Fitting a minibinder to a Micrococcales transcriptional regulator

The site on this Micrococcales transcriptional regulator posed a problem of mixed chemistry. Its largely helical surface set leucines, isoleucines and alanines beside charged residues, so a binder had to cover nonpolar patches without stranding charges away from water. Every structure and change in binding described here was computed rather than measured.

Target sequence: MPELAVNEVLHAPVRLNIMAALASIGPGDRISYSRLQEVLEVTSGNLTSHLRKLEEAGYIHQEKRFVKRSPVTEVRLSKRGLREFDSYIEQLRGFLDGVDECRTQTSGHPHDARTR

Starting binder sequence: SSAGEEIFEILYESLKPILDLFLEIRKEREESEEEEESDPSTKDEAIKIALGLVKAVQMFEDFLESVQQ

Structure prediction before any mutation:
């Protein structure tokens, strides 16, 4: 029952972190590759691999821009990525609601819950 | 089992508020007519909350897996 997402792309911890970070700043906002690497504390090779997988799934967009004549890659959430992340979050909420019911109906109460 | 119930309670009590806060931040940013956030410290706080949520989820999943053996 701890399966919080059926989407294999979102099951990887680094990819889930990327998606959550992008969702928190909003679909109109971008974050640079270097900033993502800094906050996630991962190697550039690790981050590049995960961003590629997210982009191949259509969950993010990567755009190259220039800042002070240097190329900068910026990342943002796609509309499809937003929908899939929201689906994951709704599954998490549903799981927590079900767990809460379990907490109030522990094994000591199942048969007696009806009248006592 | 009693120790398991206490640990479960602590993790649940951590995860629920973090999820609620994360959703609140997203709702406010999505309902805002801002097209772009120019304040880096506001983005940093939103990101920190998001990373906290994912960490809490992973801790919760790890615990549930260890208890359901």
């Amino acid at each position: 029952m701890p399966e919080l997402a059926v989407n294999e792309v979102l099951h990887a911890p680094v990819r889930l972190n990327i998606m959550a970070a992008l969702a928190s700043i909003g679909p109109g906002d971008r974050i640079s590759y270097s900033r993502l690497q800094e906050v996630l504390e991962v190697t550039s090779g690790n981050l590049t691999s995960h961003l590629r997988k997210l982009e191949e799934a259509g969950y993010i967009h990567q755009e190259k821009r220039f800042v002070k004549r240097s190329p900068v890659t910026e990342v943002r959430l796609s509309k499809r990525g937003l929908r899939e992340f929201d689906s994951y979050i709704e599954q998490l909420r549903g799981f927590l609601d079900g767990v809460d019911e379990c907490r109030t109906q522990t094994s000591g109460h199942p048969h007696d819950a009806r009248t006592r | 089992s009693s120790a398991g119930e206490e640990i479960f309670e602590i993790l649940y009590e951590s995860l629920k508020p973090i999820l609620d806060l994360f959703l609140e931040i997203r709702k406010e940013r999505e309902e805002s007519e801002e097209e772009e956030e120019s304040d880096p410290s506001t983005k940093d706080e939103a990101i920190k909350i998001a990373l906290g949520l994912v960490k809490a989820v992973q801790m919760f999943e790890d615990f549930l897996e260890s208890v359901q053996q």

The 69-residue binder met the target through its first and third helices. Each mutant was built from, and compared with, the best design so far.

The R26F, E36K, L51Y, E61W mutant showed poorer predicted binding. F26 reached target L82 and F85 but gave up arginine's salt bridge to D86, which binder K27 took over. Y51 only grazed target N17 and V39, where leucine had rested. W61 added contacts with target Y88 and L92, and K36 made no lasting contact. The losses may have outweighed the gains.

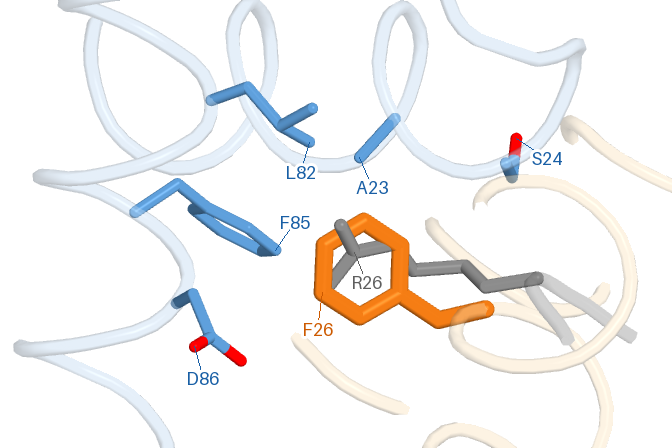
R26F near target A23, L82, F85 and D86, with the old side chain gray, the new one orange and target residues blue. Only one of the repeated predictions is pictured each time, with dashes for its possible hydrogen bonds; the text goes by what most predictions agree on, which may be fewer bonds.

Together, E9P, E35D, E36N and I47W severely compromised predicted affinity, leaving no reliable bound arrangement. E9 had paired with target R103 and I47 had nestled against A21, I25 and V39, while positions 35 and 36 contributed little. Proline could have disrupted the first helix, and tryptophan could have crowded the nonpolar patch.

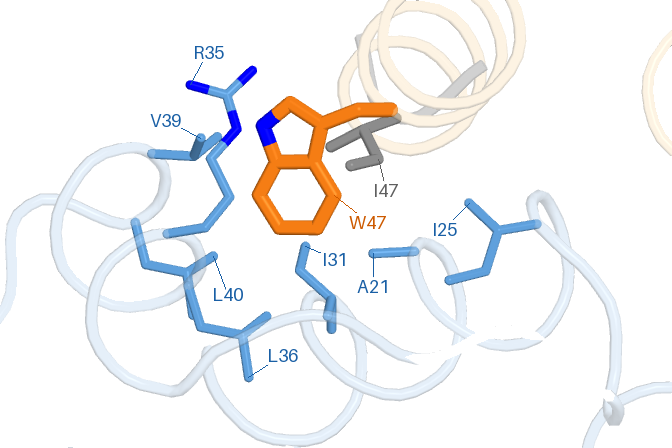
I47W beside target A21, I25, I31 and V39.

Once E37D, A46Q, L51H and F60L were made, the modelled interaction was undermined. The binder sat differently: Q46 hydrogen-bonded to the backbone of target A23 and S24, H51 lost leucine's hold on N17 and V39, and position 60 moved from F95 to L96. D37 stayed clear. The shift obscured any single cause.

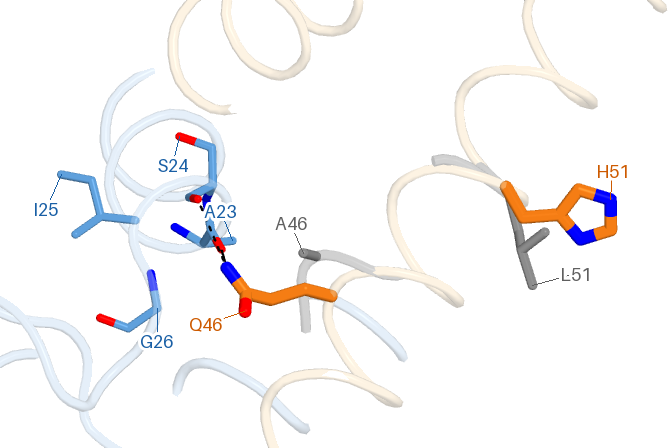
A46Q and L51H, with the old binder laid onto the new pose, near target A23, S24 and I25.

Upon K16R, E36A, Q58F and L64M, the complex was predicted to form more readily. R16 kept lysine's contact with target L96 and added salt bridges to D97 and D100, as its broad guanidinium group allows. Where glutamine had met only target P13, F58 covered H11, A12, P13 and L16. A36 remained peripheral and M64 lost contact with target P2. The new bridges and ring probably helped, though neither was isolated. All four edits were carried forward.

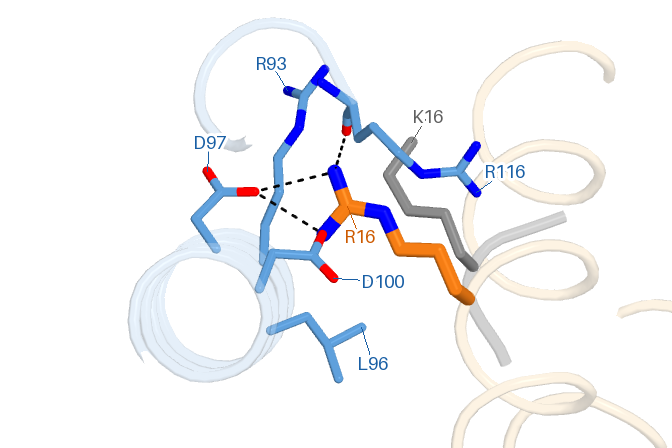
K16R beside target L96, D97 and D100.

For I47H, A50I, F58L and E61H, the model expected binding to fall steeply and could not place the binder with confidence. I47 had lain against target A21, I25 and I31, A50 against A20, F58 around P13, and E61 against H11. Added polarity at 47 or bulk at 50 were plausible causes.

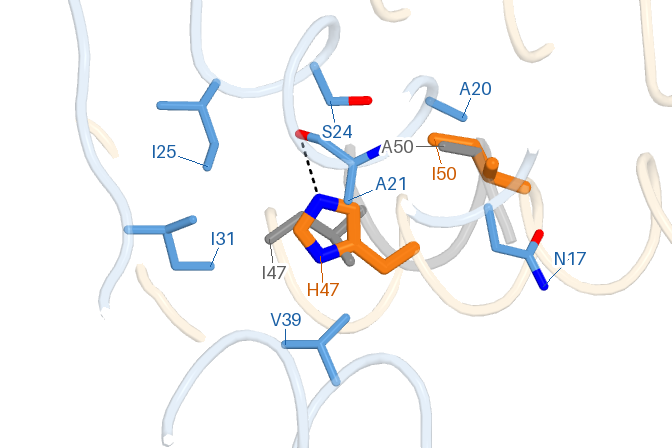
I47H and A50I near target A20, A21, I25 and I31.

The predicted affinity conferred by F8L, I47T, F58Y and F60N trailed far behind that of the best design so far. No dependable complex emerged. The original residues had covered nonpolar surface at target V99, I25, P13 and F95, respectively, and each replacement was smaller or more polar.

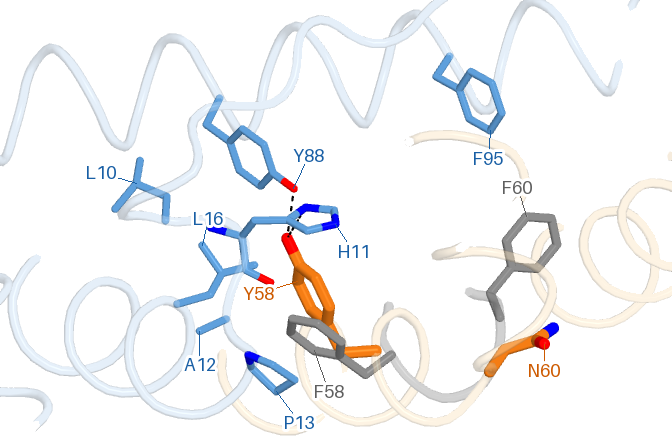
F58Y and F60N near target H11, P13, L16 and F95.

The E30F, A50V mutant showed much poorer predicted binding, with no trustworthy placement on the target. E30 had made no lasting contact in the best design so far, whereas A50 sat against target A20. Suspicion therefore fell on valine, whose branch may not have fitted where two helices approached closely.

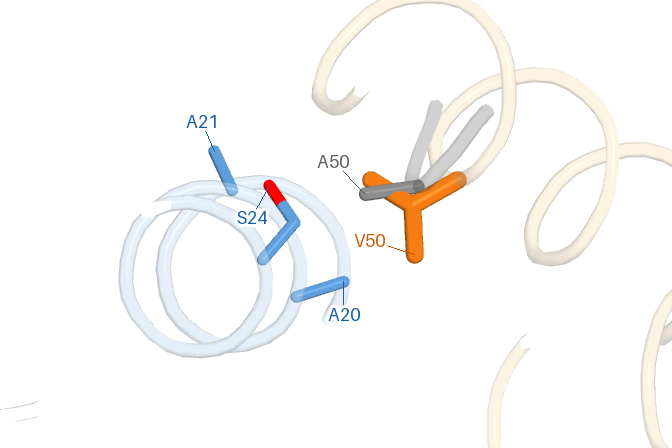
A50V facing target A20, A21 and S24.

The edits E9A, Y12V, R16V and L19A sharply compromised predicted affinity. The salt bridges to target R103, D97 and D100 disappeared, as did tyrosine's hydrogen bond to D100. A19 merely brushed target R93, where leucine had also covered I89 and L92. Shortening four side chains apparently stripped too much from the first helix.

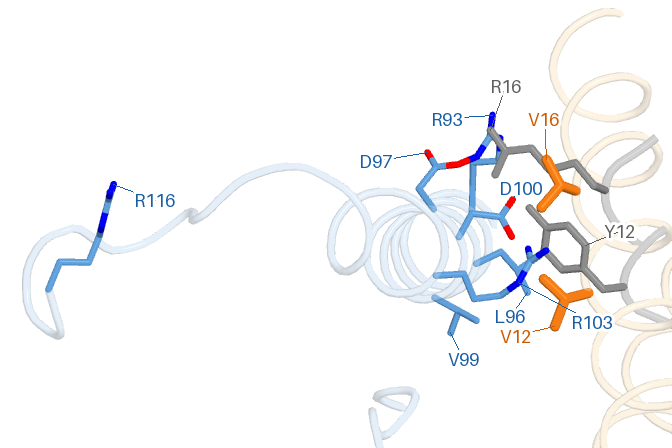
Y12V and R16V opposite target L96, D97, V99 and D100.

Once E9W and Y12L were made, the modelled interaction was about as strong as before. W9 traded the salt bridge to target R103 for packing against V99 and R103. L12 retained target L96 and V99 but lost R103 and the hydrogen bond to D100. New nonpolar contact may have offset the losses, but the edits were not kept.

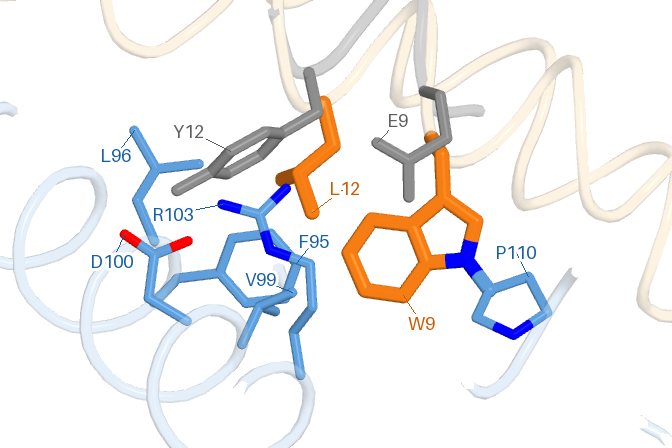
Y12L and E9W near target L96, V99, D100 and R103.

Upon L15M, R29V, I47V and L51N, the complex was predicted to form far less readily. M15 still met target L96, but V29 lost arginine's bonds to target D29 and the I25 backbone. V47 reached target V39 instead of A21, I25 and I31, while N51 exchanged nonpolar packing for a hydrogen bond to N17. The grip around target I25 appeared to have loosened.

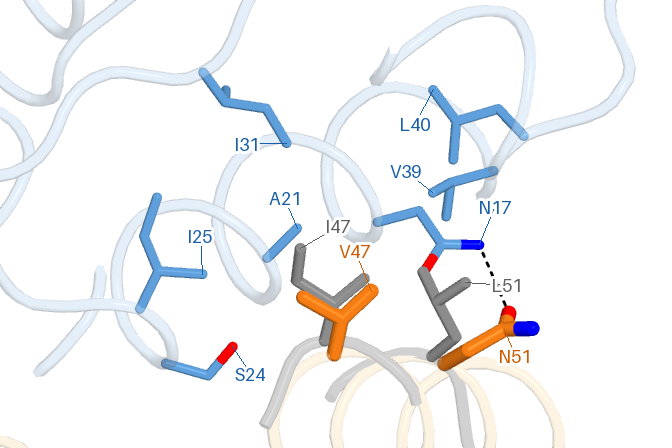
I47V and L51N near target N17, A21, I25 and V39.

For E33R and E61F, the model expected binding to rise. Position 33 made no lasting contact before or after. F61 gave up glutamate's hydrogen bond to target H11 and settled against L4, L92 and F95, a nonpolar cluster suited to an uncharged ring. This was the likelier source of the gain, although binder R26 and K43 also acquired hydrogen bonds to the target backbone. Both edits were carried forward.

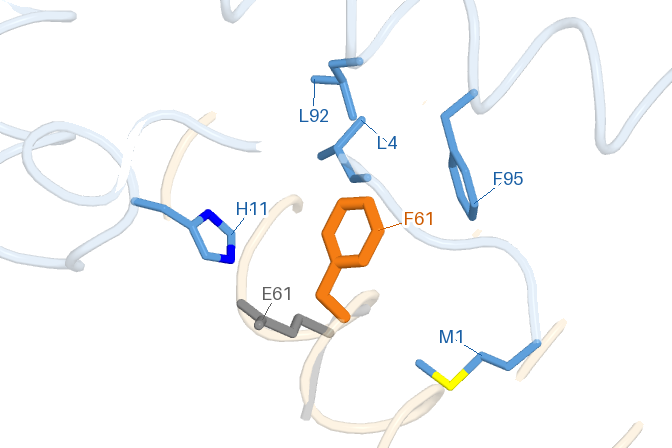
E61F among target L4, H11, L92 and F95.

The predicted affinity conferred by F22R, V57I, M64L and E65V fell well short of that of the best design so far. F22 had fitted against target A20, S24 and F85, whereas R22 met only A23. I57 gained contact with target L16 and L92, L64 reached F95, and V65 stayed clear. These gains seemingly could not replace the ring.

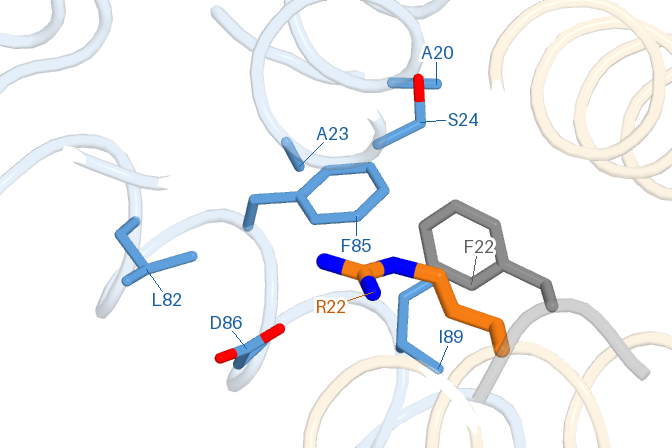
F22R near target A20, A23, S24 and F85.

The E9I, F22L mutant showed far poorer predicted binding. I9 lost the salt bridge to target R103, and L22 left the ring's contacts behind, only skimming I89. Because the E9W mutant had tolerated losing that bridge, F22L seemed the more probable cause.

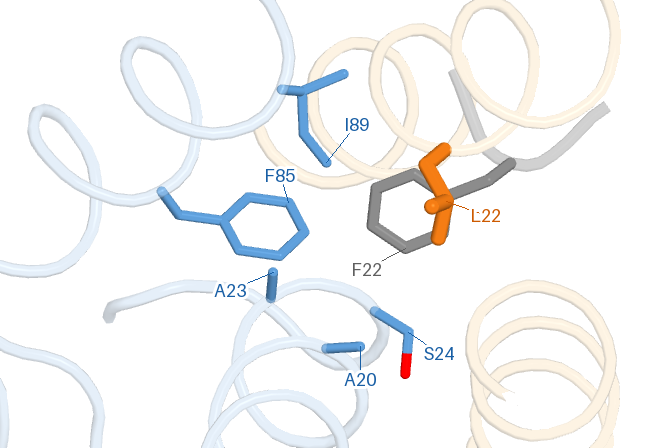
F22L near target A20, S24, F85 and I89.

Combining F22L, R29M, A50L and L51F greatly compromised predicted affinity. L22 met target F85 and I89 but not A20 or S24, and M29 lost arginine's polar bonds. L50 still touched target A20 and F51 spread onto A21 and L40, yet binder K43 and A46 lost their hydrogen bonds. The added bulk may have pried the third helix away.

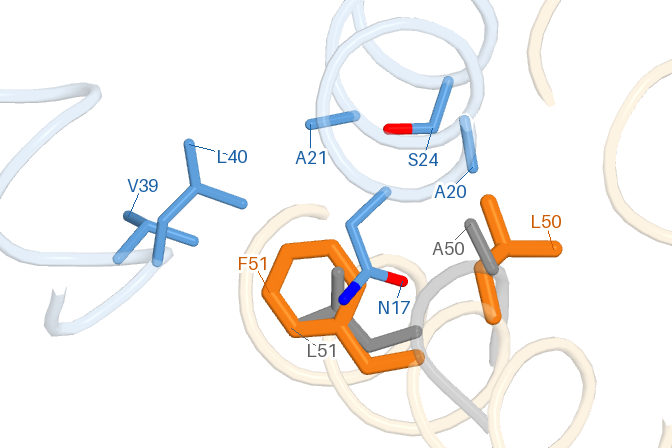
L51F and A50L near target N17, A20, V39 and L40.

Once Y12W, L19Y, K43V and F58M were made, the modelled interaction was badly undermined. W12 and M58 kept their predecessors' neighbors, and Y19 added a hydrogen bond to the target I89 backbone. However, W12 lacked the hydrogen bond to target D100, V43 lost lysine's bond to the R30 backbone, and binder F22 slipped off A20 and S24. The contacts singled out no one edit.

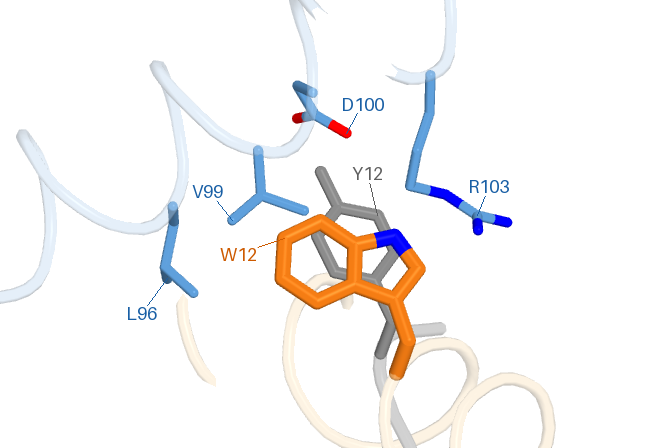
Y12W beside target L96, V99, D100 and R103.

Upon E9Y, Y12I, A50V and F60W, the complex was predicted to form much less readily, and its geometry was uncertain. The original residues had engaged target R103, L96, A20 and F95, respectively. The recurrence of A50V again suggested crowding, without clearing the other edits.

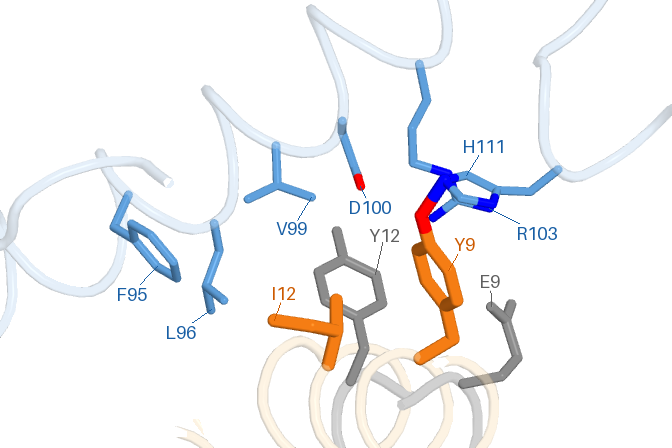
Y12I and E9Y near target L96, V99, D100 and R103.

For Y12V and K43R, the model expected binding to hold roughly steady. R43 reproduced lysine's contacts with target I25 and the R30 backbone. V12 only grazed target L96 and V99, and binder R16 lost its bridge to D97. The contacts did not explain this tolerance, but tyrosine appeared dispensable. Neither edit was kept.

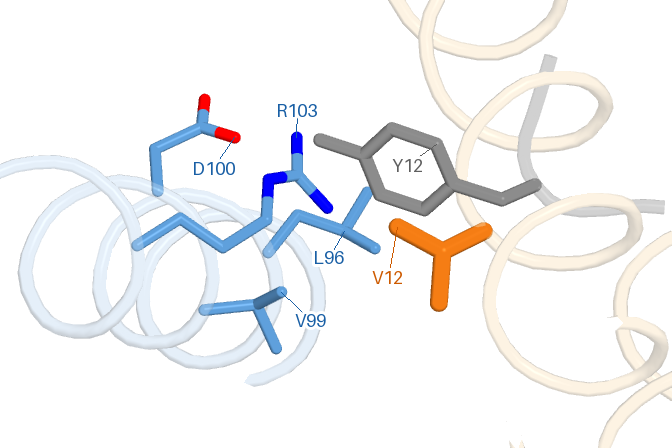
Y12V opposite target L96, V99, D100 and R103.

The predicted affinity conferred by F8W, L15G, L23F and L53V lagged far behind that of the best design so far. W8 pressed against target V99 and R103, and F23 spread over D86, I89, E90 and R93. G15, however, lost target L96, and V53 lost a faint contact with I89. Glycine's flexibility may also have weakened the first helix.

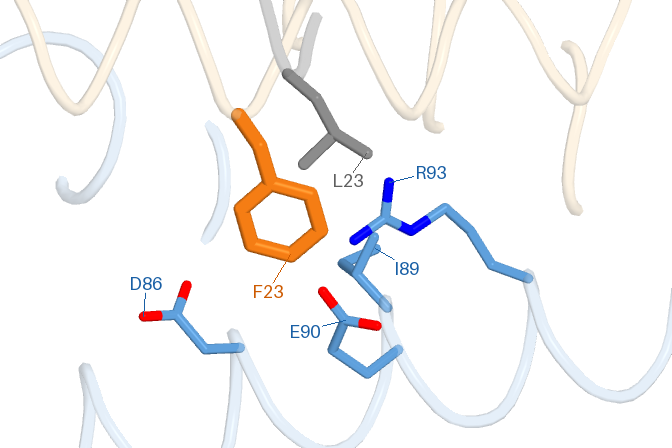
L23F beside target D86, I89, E90 and R93.

The best design overall carried K16R, E33R, E36A, Q58F, E61F and L64M. It was predicted to bind far better than the start, with a confidently modelled interface.

Final binder sequence: SSAGEEIFEILYESLRPILDLFLEIRKEREESREEAESDPSTKDEAIKIALGLVKAVFMFFDFMESVQQ

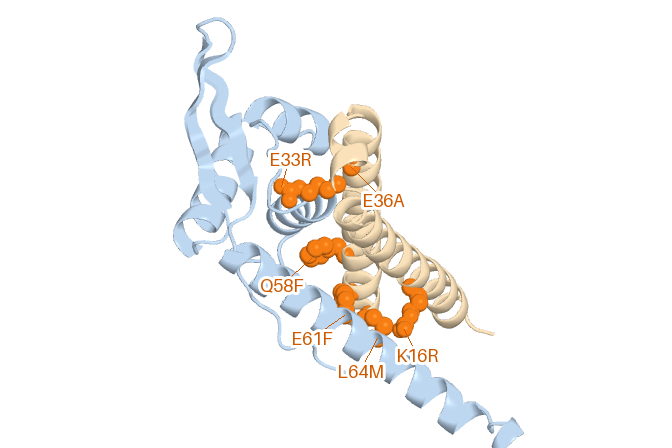
The whole final complex, with the target pale blue, the binder pale orange and side chains that differ from the start as orange spheres.

The predictions favored a nonpolar core bordered by charged partners, although grouped edits left each position's role an inference. They favored phenylalanine at binder position 22 against target A20, S24 and F85, at 58 around P13, and at 60 and 61 near F95. Aliphatic residues suited the rest of the core: L15 and L19 along target I89 to L96, I47 against I25, and L51 against V39. At the border, R16, R26 and R29 paired with target aspartates, and position 43 accepted lysine or arginine, while 9 and 12 tolerated some change. The predictions argued against anything larger than alanine at 50, replacing F22, I47 or L51, putting proline or glycine in the first helix, and shortening several contact residues at once.